The target was the protein component of ribonuclease P from Bacteroidia, part of the enzyme that trims the 5′ ends of precursor tRNAs. The site comprised a run of strands with flanking helices and loops, mixing hydrophobic and basic side chains. The binder was an antibody Fv. All structures and binding outcomes described here were computed by modelling, and none was measured.

Target sequence: MNRTFPKSEHLYGIKTIERLYNQGSVFVSYPFRVVYFMVEDKTESVPVRAMVSVSKRKFKNAVDRNRIKRLMRETYRLNKSRLIEFIRENDLNVHLAFQYISDEIISFAEMNSKMEKALDKLIKIISVKVKNIDEIG

Starting design: VH: EVQLQQSGAELVRPGASVKLSCKASGYTFTDYQMHWVKQTPVHGLEWIGAIFLDDGHIVYNQKFKGKATLTADISSTTAYMELRSLTSEDSAVYFCISESNSFTSDYWGQGTTLTVSS VL: DIVMTQSPSSLAVSAGEKVTLSCKSSQSFDDPFELPHTLAWYQQKPGLSPTLLIYWLSRRASGVPDRFTGSGSGTDFTLTITSVQAEDLAVYYCKQYDGKWTFGGGTKLEIK

Binder residues are marked HC (heavy chain) or LC (light chain), and unmarked residues are the target's. Numbering is sequential along each chain. Each trial was compared with the reference, the best design up to that point.

The first trial made LC S28A in CDR-L1, where the serine only grazed Arg57. The change was predicted to be helpful and was kept. The alanine also grazed Arg57, but nearby LC Asp30 gained a hydrogen bond to the Lys56 backbone, while LC Glu34 lost its salt bridge with Arg57. Any benefit probably arose indirectly, through the loop's position.

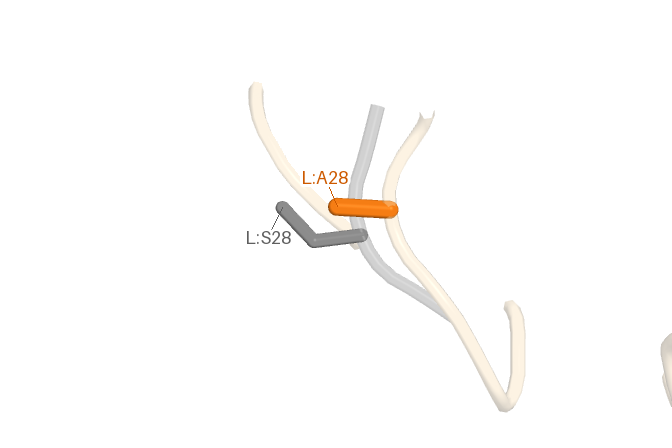
LC S28A, with the old binder laid onto the new pose and no target residue close enough to draw; close-ups show old side chains in gray, new ones in orange and target residues in blue. Dashes in these pictures mark polar contacts in a single prediction; the text counts only contacts that most of the models share.

Trial 2 combined HC D54T, LC Q27K and LC D30W. HC Asp54 had brushed Lys117 and Lys121, LC Gln27 had brushed Arg57, and LC Asp30 had hydrogen-bonded to Ser55 and the Lys56 backbone. Computed binding fell sharply, and the binder could not be placed reliably. Removing acids and adding a lysine may have suited this basic surface poorly, although no single change could be blamed.

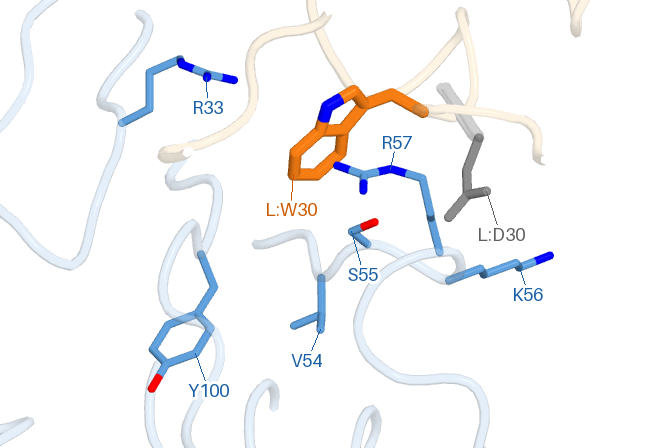
LC D30W with Arg33, Val54, Ser55, Lys56, Arg57 and Tyr100.

Trial 3 introduced LC F33L, E34L and D98L. The phenylalanine had packed against Ile17, Glu18 and Tyr21, the glutamate had touched Tyr21 and hydrogen-bonded to Gln99, and the aspartate had paired with Arg57. The set was predicted to be severely damaging. LC Leu33 no longer reached Tyr21, and the other leucines could not make the bonds to Gln99 and Arg57. These losses plausibly added up.

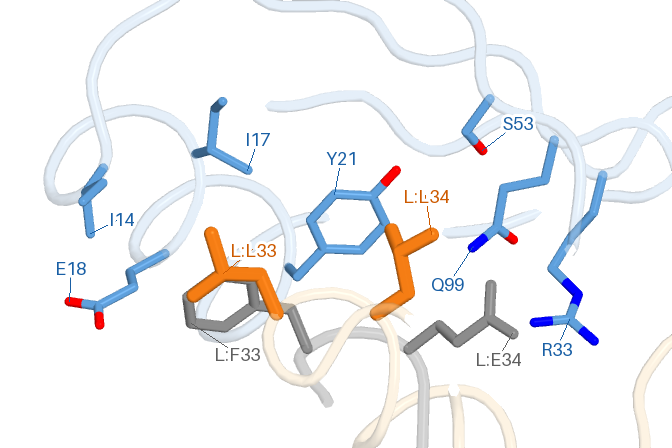
LC F33L and E34L with Ile14, Ile17, Glu18, Tyr21, Arg33, Ser53 and Gln99.

Trial 4 made LC E34D, P36R and H37F in CDR-L1. The glutamate had contacted Tyr21 and Gln99, and the proline had no lasting partner. The histidine had bonded to the Tyr21 backbone and lain against Tyr21, Val26 and Val35. Computed binding went up, and this design became the reference. LC Asp34 formed a salt bridge with Arg57, LC Arg36 packed on Tyr21, and LC Phe37 added Arg33 to the histidine's packing partners. Better charge pairing and hydrophobic cover may both have contributed, but the changes were not separated.

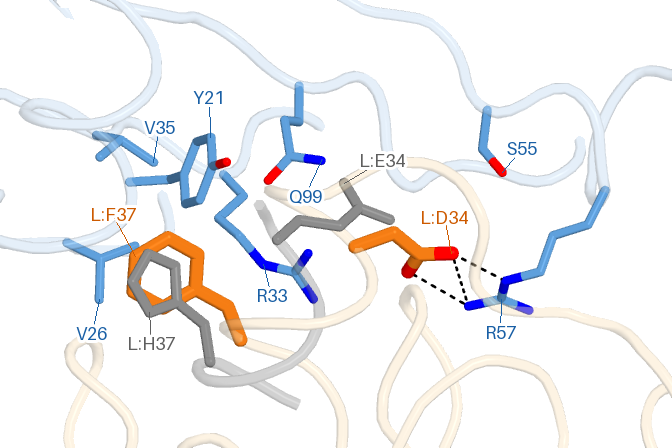
LC H37F and E34D with Tyr21, Val26, Arg33, Val35, Ser55, Arg57 and Gln99.

Trial 5 applied LC F33L alone. The phenylalanine now sat among Ile17, Leu20, Tyr21, Val35, Met51, Ala97 and Gln99. The change was predicted to be harmful. Leucine retained only Tyr21 and Met51, suggesting that it was too small to fill this largely hydrophobic pocket between helix and strands.

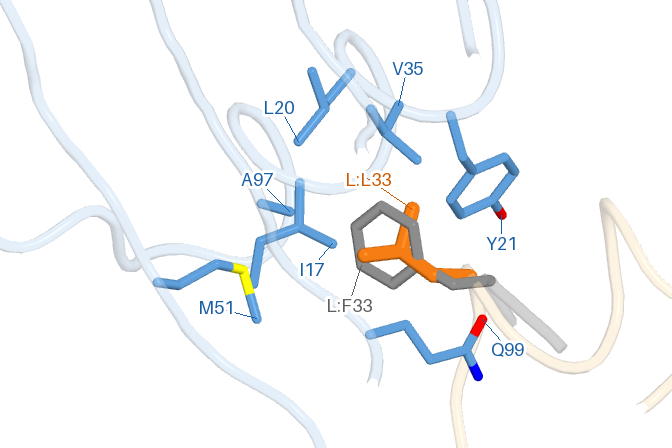
LC F33L with Ile17, Leu20, Tyr21, Val35, Met51, Ala97 and Gln99.

In trial 6, LC T38S replaced a CDR-L1 threonine that scarcely touched Arg33 and Arg57. It was predicted to be advantageous and was carried forward. The serine hydrogen-bonded to Arg33, and HC Asp54 gained a salt bridge with Lys121. Losing the methyl group probably let the hydroxyl approach Arg33 more easily.

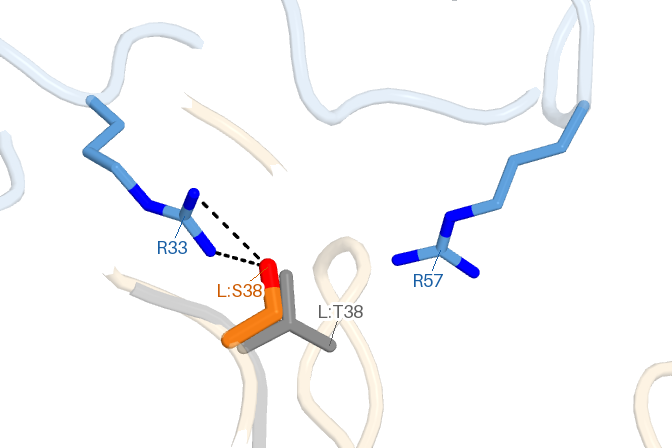
LC T38S with Arg33 and Arg57.

Trial 7 tested HC N101L in CDR-H3, where the asparagine had hydrogen-bonded to Lys121. Computed binding was essentially unchanged, so the reference stood. Leucine packed against Lys121 and made a main-chain hydrogen bond with Val28, perhaps offsetting the lost polar contact.

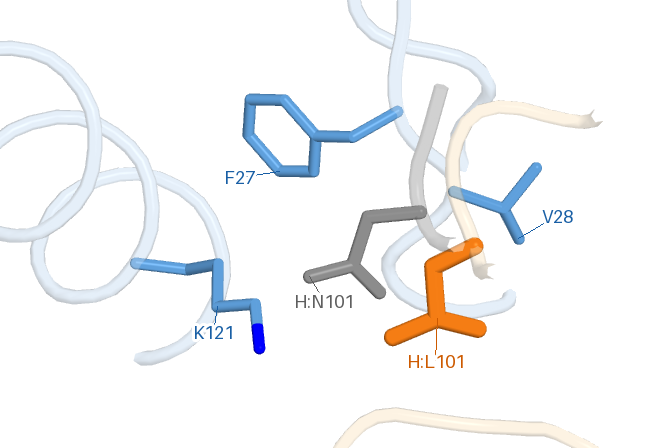
HC N101L with Phe27, Val28 and Lys121.

Trial 8 made LC D98E in CDR-L3. The aspartate had formed a salt bridge with Arg57 and, through its backbone, a hydrogen bond with Lys58. Computed binding went down. Glutamate preserved both and packed on Lys58 and Ile101, but LC Tyr97 lost contact with Val28 and Ile101. The longer side chain may have displaced its aromatic neighbour.

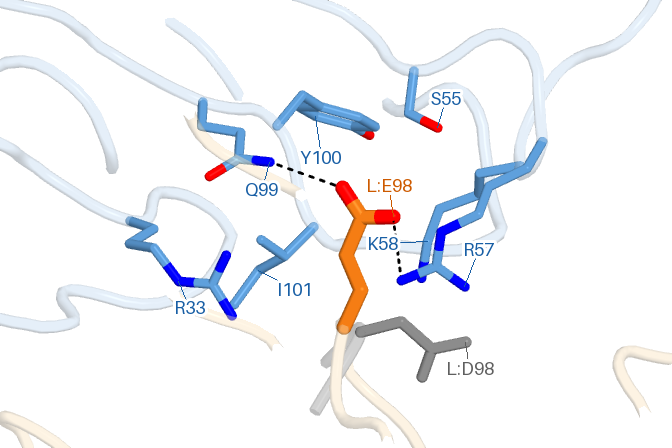
LC D98E with Arg33, Ser55, Arg57, Lys58, Gln99, Tyr100 and Ile101.

Trial 9 combined LC F37Y, S38E and R59Y. The phenylalanine had packed on Tyr21, Val26, Arg33 and Val35, the serine had bonded to Arg33, and the CDR-L2 arginine had bonded to the Asn22 backbone. Together the changes were predicted to be very harmful. LC Glu38 paired with Arg33, but LC Tyr37 held no stable contact, LC Tyr59 only skimmed Asn22, and LC Phe33 lost Leu20 and Val35. The new salt bridge apparently could not compensate for the disturbed packing.

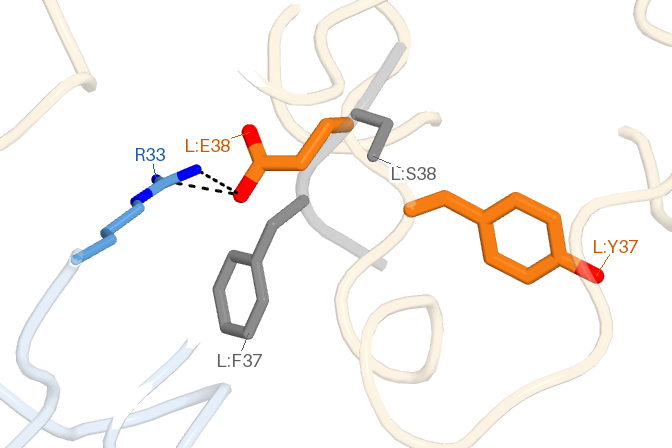
LC F37Y and S38E with Arg33, the old binder laid onto the new pose.

Trial 10 made LC W101M at a CDR-L3 position without persistent target contact. The change was predicted to be harmless but offered no gain and was not kept. Methionine likewise found no partner, which probably explained the indifference.

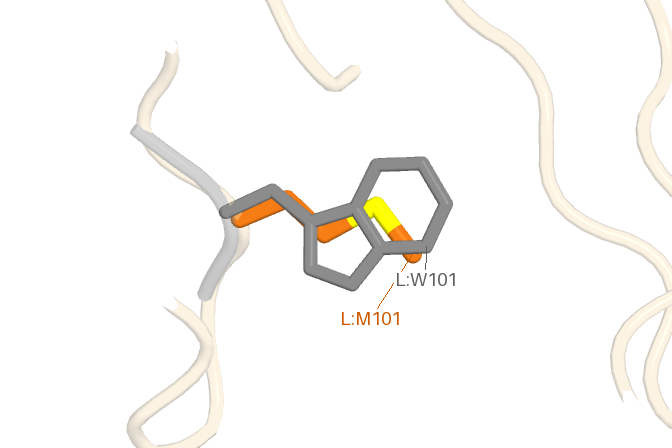
LC W101M, with no target residue close enough to draw.

In trial 11, LC S38E alone replaced the serine bonded to Arg33. Computed binding dropped steeply. The glutamate paired with Arg57, while, as in trial 9, LC Pro32 lost Tyr21 and LC Phe33 lost Leu20 and Val35. A long, charged side chain here seemed sufficient to unseat CDR-L1, whichever arginine it engaged.

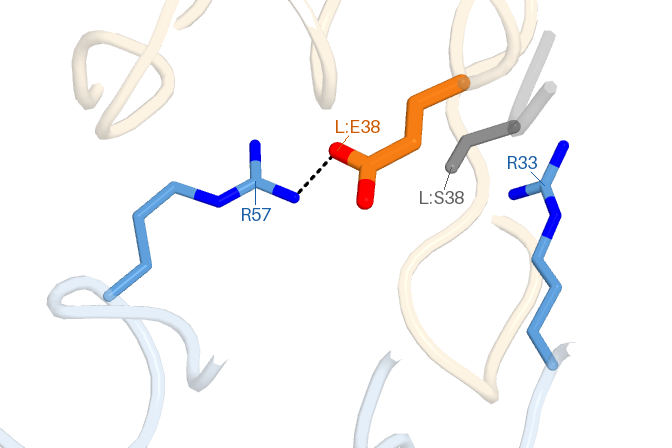
LC S38E with Arg33 and Arg57.

Trial 12 brought together HC V59W, HC F103M and LC R59H. The valine had rested on Tyr30, the phenylalanine on Val26 and Val28, and the arginine had bonded to the Asn22 backbone. The combination was predicted to be tolerated, without displacing the reference. HC Trp59 touched Tyr30 and Ser102, HC Met103 kept only Val28, and LC His59 had no stable partner. Gains and losses may have cancelled, or each may have been small.

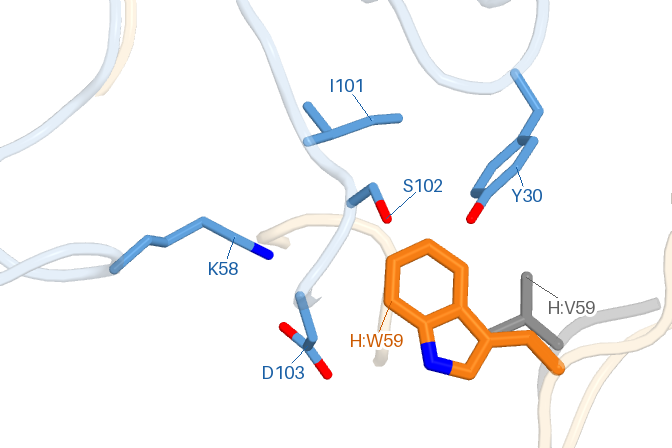
HC V59W with Tyr30, Lys58, Ile101, Ser102 and Asp103.

Trial 13 made HC H57N in CDR-H2, where the histidine had packed on Tyr30. Computed binding stayed level, and the reference was retained. Asparagine made only glancing contact with Tyr30, implying that this packing contributed little.

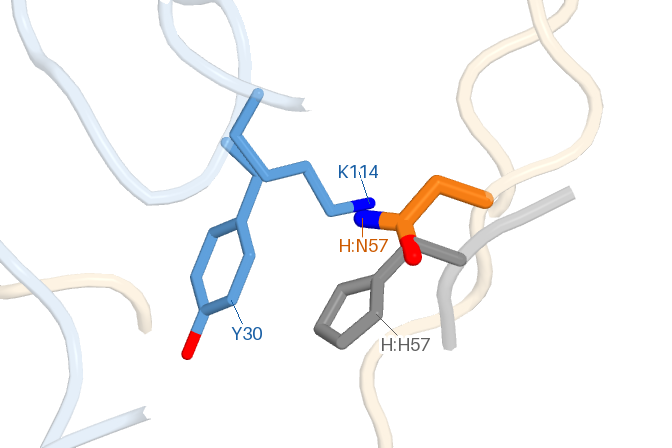
HC H57N with Tyr30 and Lys114.

In trial 14, HC N101D replaced the asparagine bonded to Lys121. The change was predicted to be neutral and was not adopted. Aspartate paired with Lys121, packed on Phe27 and made the main-chain bond with Val28, while HC Asp54 switched from Lys121 to Lys117. As with leucine, contacts appeared to be exchanged without net benefit.

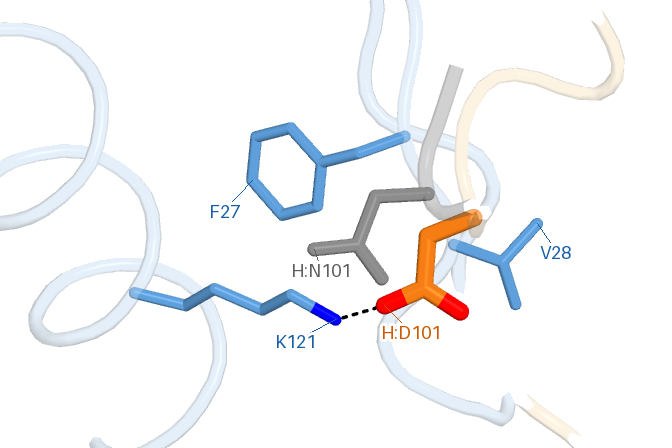
HC N101D with Phe27, Val28 and Lys121.

Trial 15 tested HC H57M, again replacing the histidine against Tyr30. It was predicted to be harmless, and the reference remained. Methionine preserved the packing, consistent with a position that made few demands on its side chain.

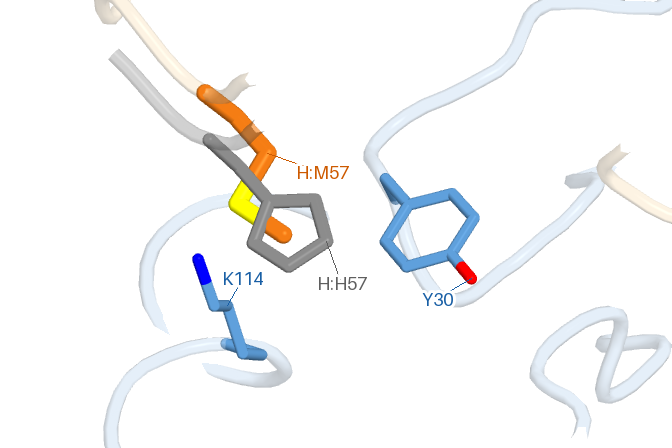
HC H57M with Tyr30 and Lys114.

The best design overall was that of trial 6, carrying LC S28A, E34D, P36R, H37F and T38S, all in CDR-L1. It had a confidently modelled interface and was predicted to bind far better than the starting design.

Final design: VH: EVQLQQSGAELVRPGASVKLSCKASGYTFTDYQMHWVKQTPVHGLEWIGAIFLDDGHIVYNQKFKGKATLTADISSTTAYMELRSLTSEDSAVYFCISESNSFTSDYWGQGTTLTVSS VL: DIVMTQSPSSLAVSAGEKVTLSCKSSQAFDDPFDLRFSLAWYQQKPGLSPTLLIYWLSRRASGVPDRFTGSGSGTDFTLTITSVQAEDLAVYYCKQYDGKWTFGGGTKLEIK

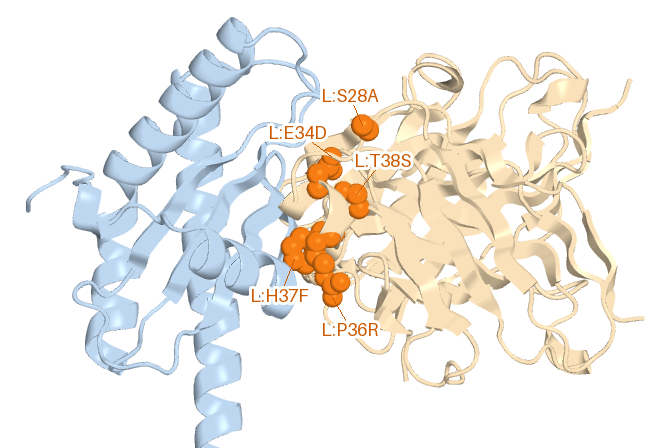
The final complex, with the target in pale blue, the binder in pale orange and side chains differing from the start as orange spheres.

The predictions favored an interface carried mainly by the light chain. LC Phe33 filled the pocket around Leu20, Tyr21, Val35 and Met51, LC Phe37 covered Tyr21 and Val26, and LC Tyr97 lay against Val28 and Ile101. Around these aromatics, the preferred design had a small hydroxyl at LC 38 for Arg33 and short acids at LC 34 and 98 for Arg57, although LC 34 and 37 were never varied alone. Heavy-chain aspartates met the lysine-rich helix, while HC 57, HC 101 and LC 101 accepted the alternatives tried. The predictions argued against shrinking LC Phe33, lengthening LC Asp98, placing glutamate at LC 38 and, less certainly, stripping away several acids at once. A new salt bridge was not favored when it came at the expense of aromatic packing.